# Nanobody substitutions against the bacterial transcriptional regulator MntR

Target, MntR: MNLSKSFEDYLETIYLIKKLNGVVRVKNVAKDLDVSMPSVTGAVKKLAGIDLVIYEKYGLIKLTKKGEKLAKEVYKKHEALFVFLTKFLGVTKEVALKEACAIEHDISDSTLKKLKKFIARR

Starting nanobody, numbered sequentially along the chain: QVQLQESGGGLVQAGGSLRLSCVASGRLPITAAMVWFRQAPGKERKFVAAIYLGKTYFAESVKGRFTISRDNAKNTVHLQMNSLKPEDTAVYYCHSLSFFTGKEYWGKGTQVTVSS

Backbone model:
Amino acid sequence: MNLSKSFEDYLETIYLIKKLNGVVRVKNVAKDLDVSMPSVTGAVKKLAGIDLVIYEKYGLIKLTKKGEKLAKEVYKKHEALFVFLTKFLGVTKEVALKEACAIEHDISDSTLKKLKKFIARR
Amino acid sequence: QVQLQESGGGLVQAGGSLRLSCVASGRLPITAAMVWFRQAPGKERKFVAAIYLGKTYFAESVKGRFTISRDNAKNTVHLQMNSLKPEDTAVYYCHSLSFFTGKEYWGKGTQVTVSS
Repeated sequence: MNLSKSFEDYLETIYLIKKLNGVVRVKNVAKDLDVSMPSVTGAVKKLAGIDLVIYEKYGLIKLTKKGEKLAKEVYKKHEALFVFLTKFLGVTKEVALKEACAIEHDISDSTLKKLKKFIARR
Repeated sequence: QVQLQESGGGLVQAGGSLRLSCVASGRLPITAAMVWFRQAPGKERKFVAAIYLGKTYFAESVKGRFTISRDNAKNTVHLQMNSLKPEDTAVYYCHSLSFFTGKEYWGKGTQVTVSS
């Protein structure tokens, strides 16, 4: 399933907040993505319509099994970039924290796939 | 606009401990990296420790002596500094880097002075 970059960001954010905080609410996602709460609600309803999330009372958001699998795949992009910068290029952790975040927004999926294969051979 | 405020600095004898706190004035993103830097007079800011996506990272000079923790509910980050050395003397700065937006915030710093 191919998602827009915006929907991938929503899924990844929901997954990471669940992992770090246990509970995911519209207000948490809005803050992390720096978007309005109505924008989050709109995106979450569309994701629910394709069985990736469940939108419950009081702004509670949960991942379906399908949604969690996809979110995990998206998160692995960030993890691969951080590993590449720190372990393979010798970038300091300070610089890698900033640059992995910036690069994730701009790197193509095909380039990242090749990067993951490079890391896996080592 | 978010402002970061450090506290807990001061004067301590070598071998002693301090616990630094960093409190944000507004809600920080849960996925933000929280980082401690330090700066000795006339020197560049240097990385000390970070907590990012549930993992912790440390400069070699502080490994085993410092720990870092984050409380998202209280919007705070702590740096526990044990076995302090005179070389740890510096202004300590709290820094936040937003995972998805790249936004950065810096605190004003707190002085740590370790006497021999």

Every structure here is computed, and every binding outcome is inferred from those models rather than measured.

## 1. F99R

The F99R mutant outperforms the starting design in silico. In the binder's CDR3, F99 rests against target E12, L16 and H78. Arginine forms salt bridges with target E12 and E104, hydrogen-bonds to H78 and touches C101. A long, positive side chain probably suits this acidic patch better than an uncharged ring. This mutant becomes the baseline.

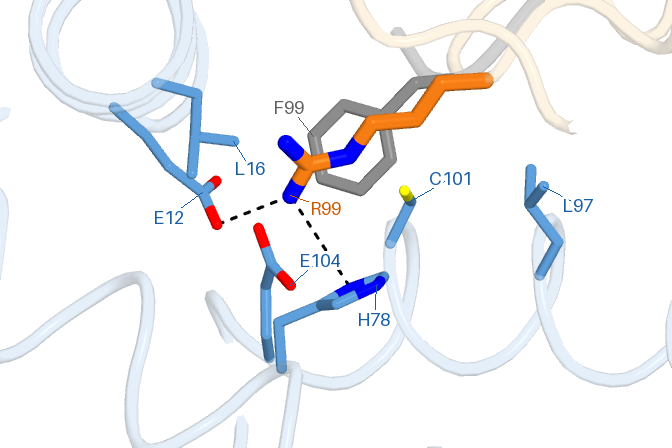
F99R near target E12, H78 and E104, with the old side chain gray, the new one orange and target residues blue. Throughout, dashed lines are the polar contacts of just the one model drawn; the text follows the consensus of the predictions, so the two can differ.

## 2. Y52D/Y57L

The predicted effect of Y52D/Y57L is positive. In CDR2, aspartate 52 keeps the tyrosine's contact with target L97 but gives up its hydrogen bond to H78. Leucine 57 stays against target K93 and trades F82 for L97. These contacts do not readily explain the gain, and neither substitution can be credited alone. Both join the baseline.

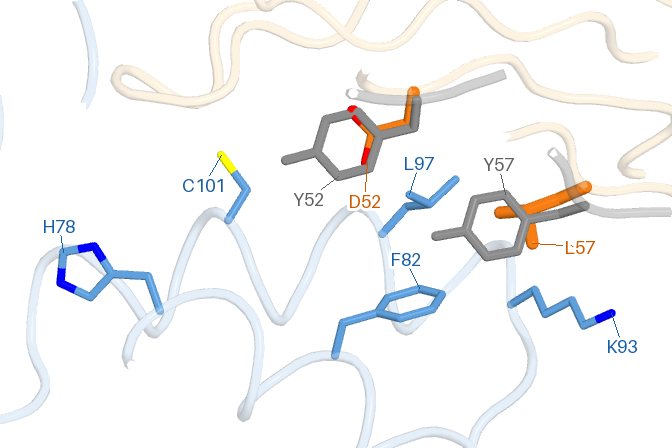
Y52D/Y57L with target H78, F82, K93 and L97.

## 3. I30L/K103D

I30L/K103D is a poorer predicted binder than the baseline. In CDR1, leucine 30 retains most of the isoleucine's contacts but loses target L20. In CDR3, K103D replaces a salt bridge to target D34 with two neighboring negative charges. Repulsion and reduced packing may both contribute, and neither substitution is kept.

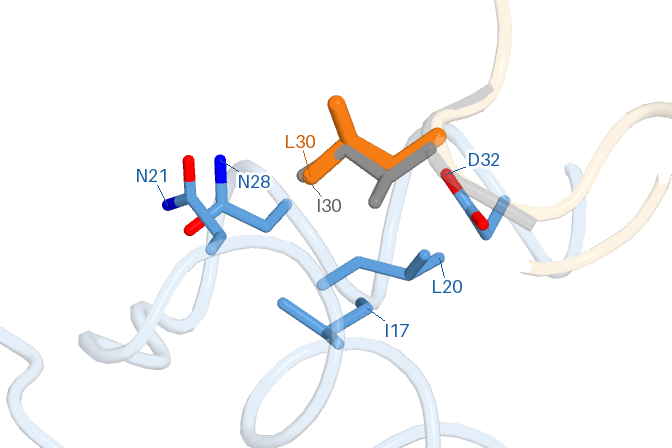
I30L among target I17, L20, N21, N28 and D32.

## 4. L53V/L57Y

In silico, L53V/L57Y outperforms the baseline. The smaller valine at binder position 53 keeps target L16 and exchanges Y75 for L20, plausibly a good fit between nonpolar side chains. Restoring tyrosine 57 recovers target F82 in place of L97. Either change could drive the gain, which comes even though binder R99 loses its salt bridge to target E104. The baseline now carries F99R/Y52D/L53V.

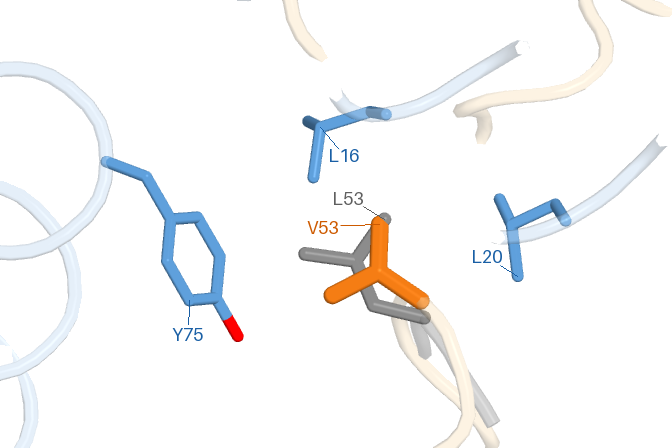
L53V beside target L16, L20 and Y75.

## 5. R99K

R99K has a negative predicted effect. The binder's arginine pairs with target E12 and lies against L16, Y75 and H78, whereas lysine contacts target L16 and C101 without the salt bridge. Positive charge alone seems insufficient, perhaps because the site needs arginine's reach and flat guanidinium group. R99 stays.

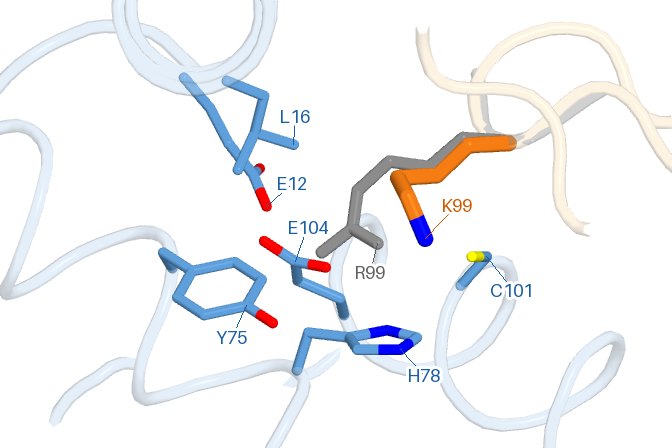
R99K with target E12, L16, Y75, H78 and C101.

## 6. I30H/K55V

The I30H/K55V mutant underperforms in silico. Histidine 30 preserves the backbone hydrogen bond to target D32 but, like leucine earlier, loses L20. In CDR2, valine 55 cannot replace the lysine's salt bridge to target E79 and only grazes Y75. Either loss could matter, and the baseline is unchanged.

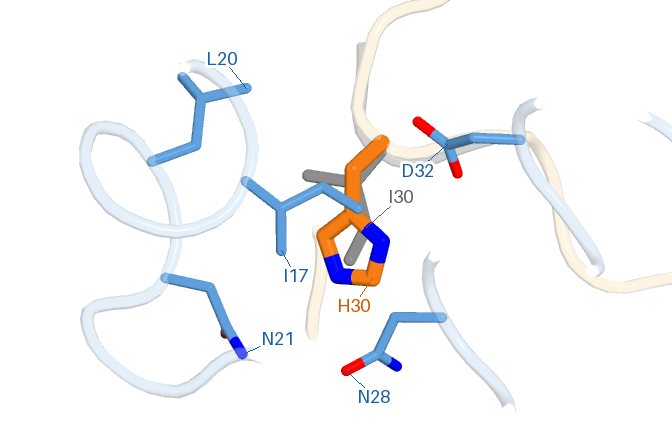
I30H among target I17, L20, N21, N28 and D32.

## 7. D52T

D52T gives a far poorer predicted binder. The binder's aspartate sits against target L97, which threonine scarcely reaches. That small difference hardly explains so large a drop, so the lost charge or the branching near the backbone may also matter. D52 is retained.

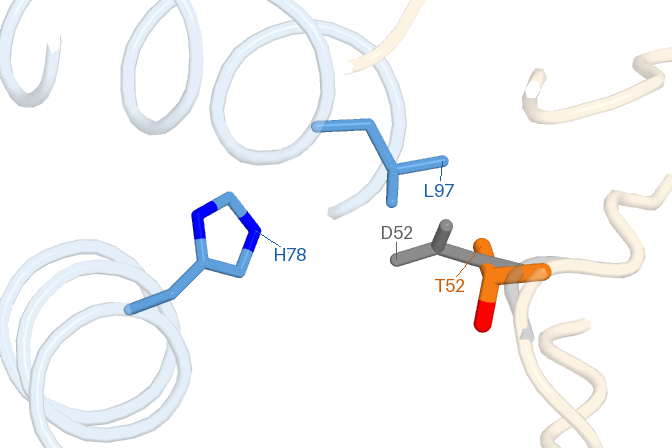
D52T near target H78 and L97.

## 8. T101A/E104I

For T101A/E104I, the predicted effect is strongly negative. Binder position 101 only brushes target D32, L33 and D34 with either side chain. Isoleucine at binder position 104, however, removes a salt bridge to target K98. That loss is the likelier cause, though the pair does not isolate it. Both substitutions are dropped.

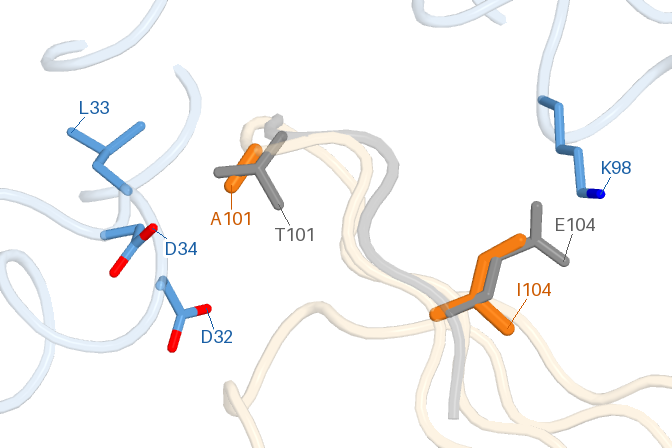
T101A/E104I with target D32, L33, D34 and K98.

## 9. D52E

D52E underperforms the baseline in silico and is not kept. Both acids lie against target L97, so the contacts leave the result unexplained. Glutamate costs less than threonine, which suggests that negative charge helps at binder position 52 and that the shorter acid fits better.

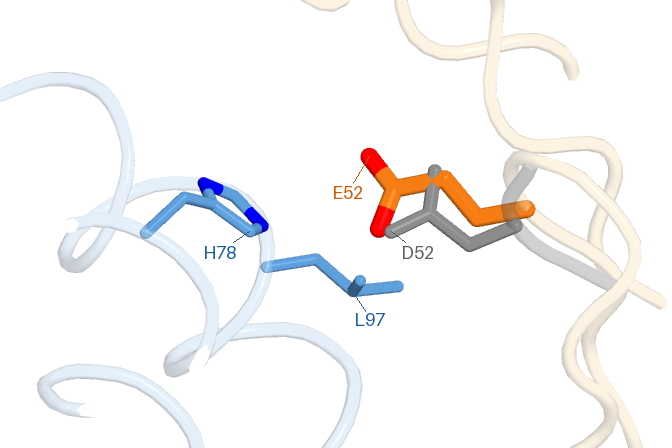
D52E beside target H78 and L97.

## 10. T31Y/K55W

T31Y/K55W is a much poorer predicted binder. In the baseline, binder T31 touches target L16 and hydrogen-bonds to D32 through both backbone and side chain, while binder K55 pairs with target E79. The mutant cannot be placed reliably on the target, so its contacts are unknown. Bulky rings may disrupt either polar anchor, and the baseline stands.

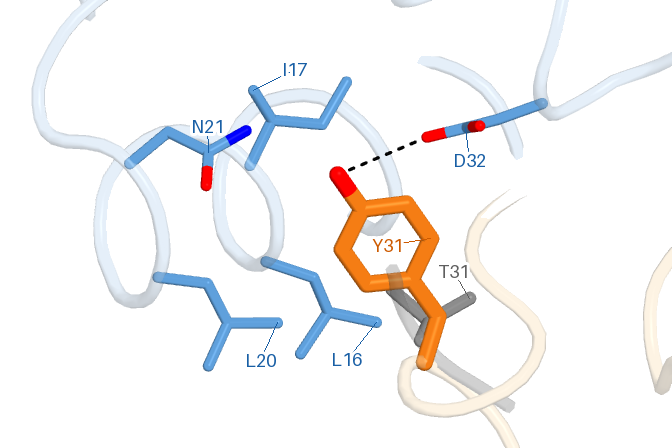
T31Y with target L16, I17, L20, N21 and D32.

## 11. P29R/L97M

P29R/L97M underperforms by a wide margin in silico. Binder P29 rests on target D32. Arginine keeps that contact, touches target K31, hydrogen-bonds to its backbone and forms a salt bridge with D34. Binder M97 meets target L97 and K98, as the leucine does. The contacts do not account for the decline, although losing proline's rigidity or leucine's shape might. Neither substitution is kept.

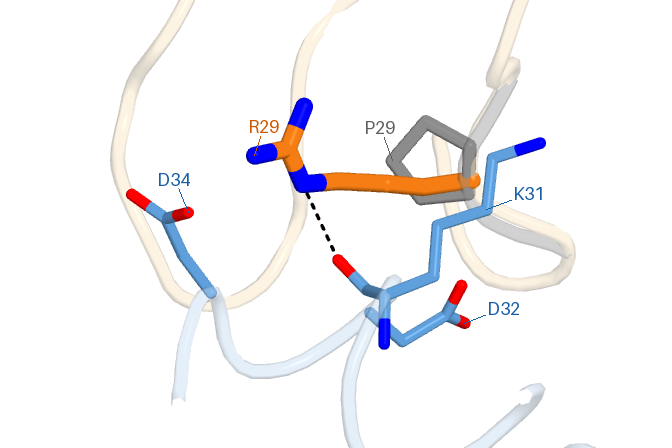
P29R near target K31, D32 and D34.

## 12. L28D/F100H

The predicted effect of L28D/F100H is large and negative. Binder position 28 has only marginal contact with target K31, before and after. Binder F100 lies against target D9, E12, T13 and L33, while histidine loses E12 and hydrogen-bonds to T13. In CDR1, R27 loses its backbone hydrogen bond to target K31, and I30 loses target N21. A disturbed loop or a more polar ring could outweigh a new hydrogen bond from binder D52 to target H78. The pair is discarded.

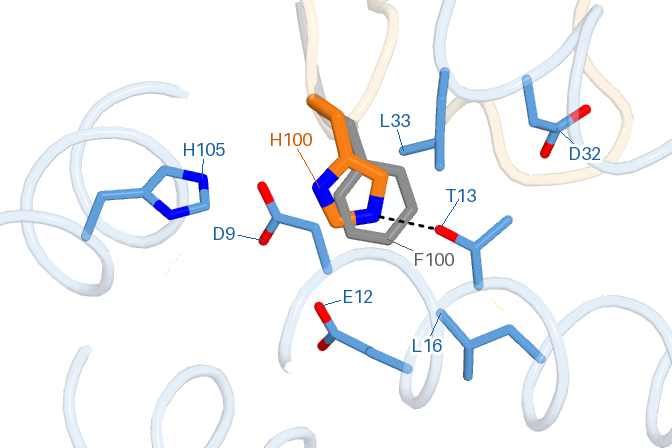
F100H among target D9, E12, T13 and L33.

## 13. L28D/V53L

L28D/V53L yields a far poorer predicted binder and is set aside. Leucine 53 returns from target L20 to Y75, and position 28 still only skims target K31. New hydrogen bonds, from binder N72 to the target L20 backbone and from binder R99 to target H78, do not compensate. Both L28D mutants fall sharply, hinting that L28 supports the shape of CDR1, but neither isolates that substitution.

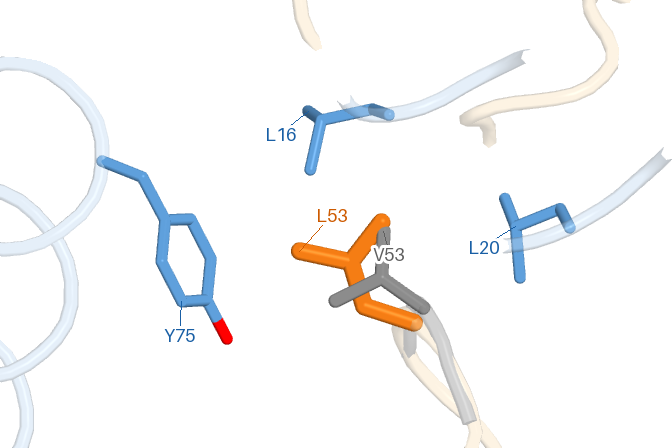
V53L beside target L16, L20 and Y75.

## 14. L97E

With L97E, the predicted effect is negative. Binder L97 contacts target L97 and K98, but glutamate keeps only K98 and forms no salt bridge. Binder F37 also loses target E94, and binder K103 loses its pairing with target D34. The site appears to prefer nonpolar packing despite the nearby lysine, so leucine stays.

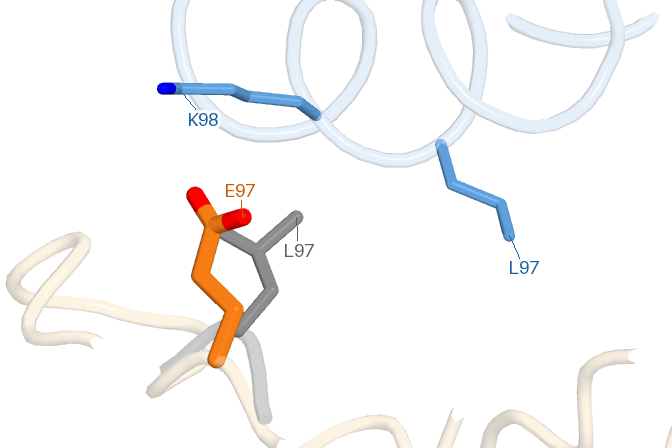
Binder L97E with target L97 and K98.

## 15. D52W

D52W greatly underperforms in silico. Tryptophan adds target H78 to the aspartate's contact with L97, and binder R99 regains polar bonds to target H78 and E104. However, the binder's framework residue F47 loses target E94. The large ring may shift the binder, or the missing charge may matter, but the contacts do not settle this. D52 remains.

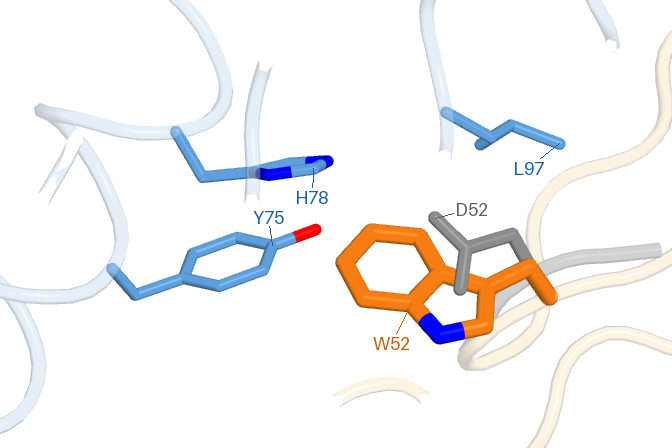
D52W near target Y75, H78 and L97.

## 16. R99N

R99N makes a much poorer predicted binder. Asparagine loses the salt bridge to target E12 and the packing against L16 and Y75, leaving faint contact with H78 and C101. It is probably too short and lacks the needed charge. Binder F100 picks up target L16, but the mutant is not kept.

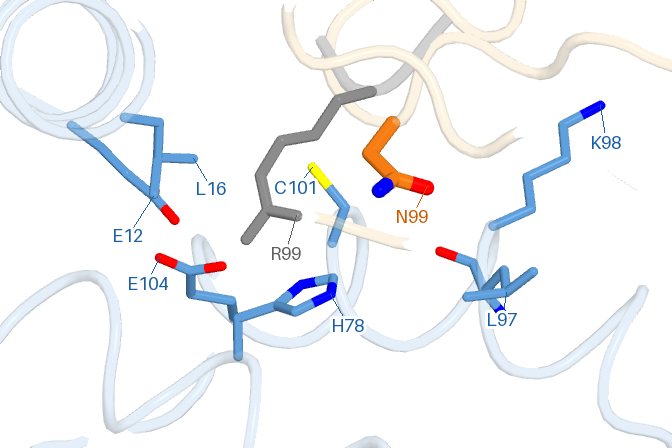
R99N with target E12, L16, H78 and C101.

## 17. R99T

The predicted effect of R99T is strongly negative, and the baseline holds. Threonine also forfeits the salt bridge to target E12 and only grazes L97 and C101. Binder F100, T101 and K103 gain packing against target L16, L33 and D34, respectively, which apparently cannot replace arginine's reach and charge.

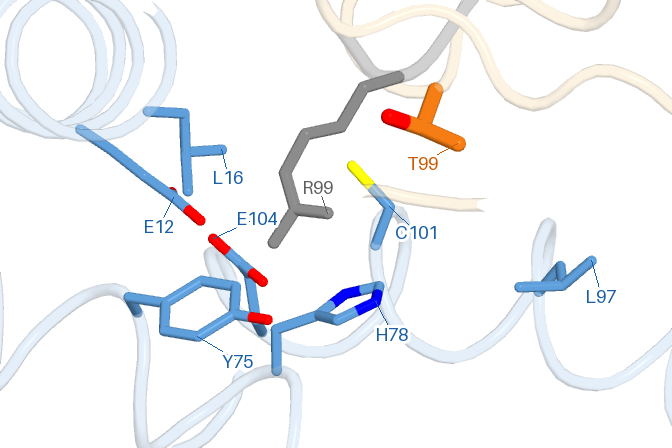
R99T with target E12, L16, Y75, H78, L97 and C101.

## What the predictions favor against MntR

The best design overall is mutant 4, which carries F99R/Y52D/L53V. It is a far better predicted binder than the start, and its interface is modelled with confidence.

Final sequence: QVQLQESGGGLVQAGGSLRLSCVASGRLPITAAMVWFRQAPGKERKFVAAIDVGKTYFAESVKGRFTISRDNAKNTVHLQMNSLKPEDTAVYYCHSLSRFTGKEYWGKGTQVTVSS

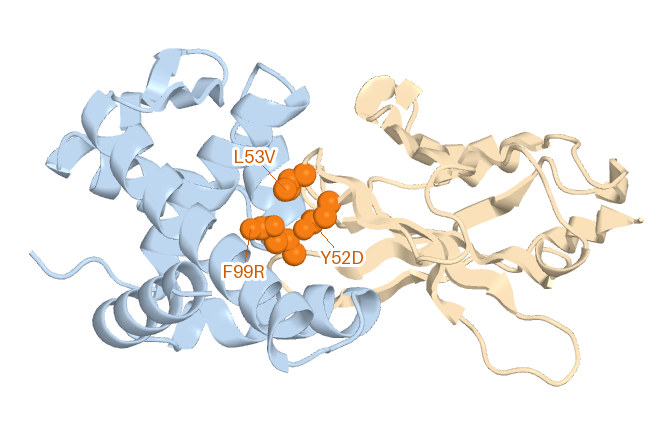
The final complex, with the target pale blue, the binder pale orange and side chains that differ from the start as orange spheres.

The clearest preferences come from single substitutions in the binder. At position 99, the predictions favor arginine, which reaches target E12 while lying along L16, Y75 and H78. Lysine and phenylalanine do less well, and short neutral residues much less well. Position 52 favors aspartate over glutamate, and especially over threonine or tryptophan. Position 97 favors nonpolar leucine over an acid.

Evidence for the other positions comes from paired substitutions and is less certain. It favors keeping the binder's hydrophobic I30 and V53 against target L20, aromatic Y57 against target F82, and F100 against target T13 and L33. Small, polar T31 supplies hydrogen bonds to target D32. Binder K55, K103 and E104 provide opposite charges for target E79, D34 and K98, respectively.

The predictions argue against breaking those charge pairs, putting bulky rings at binder positions 31 and 55, or introducing charge at binder L28 and P29. Added contacts alone are a poor guide, since several mutants gain hydrogen bonds or salt bridges and still underperform in silico.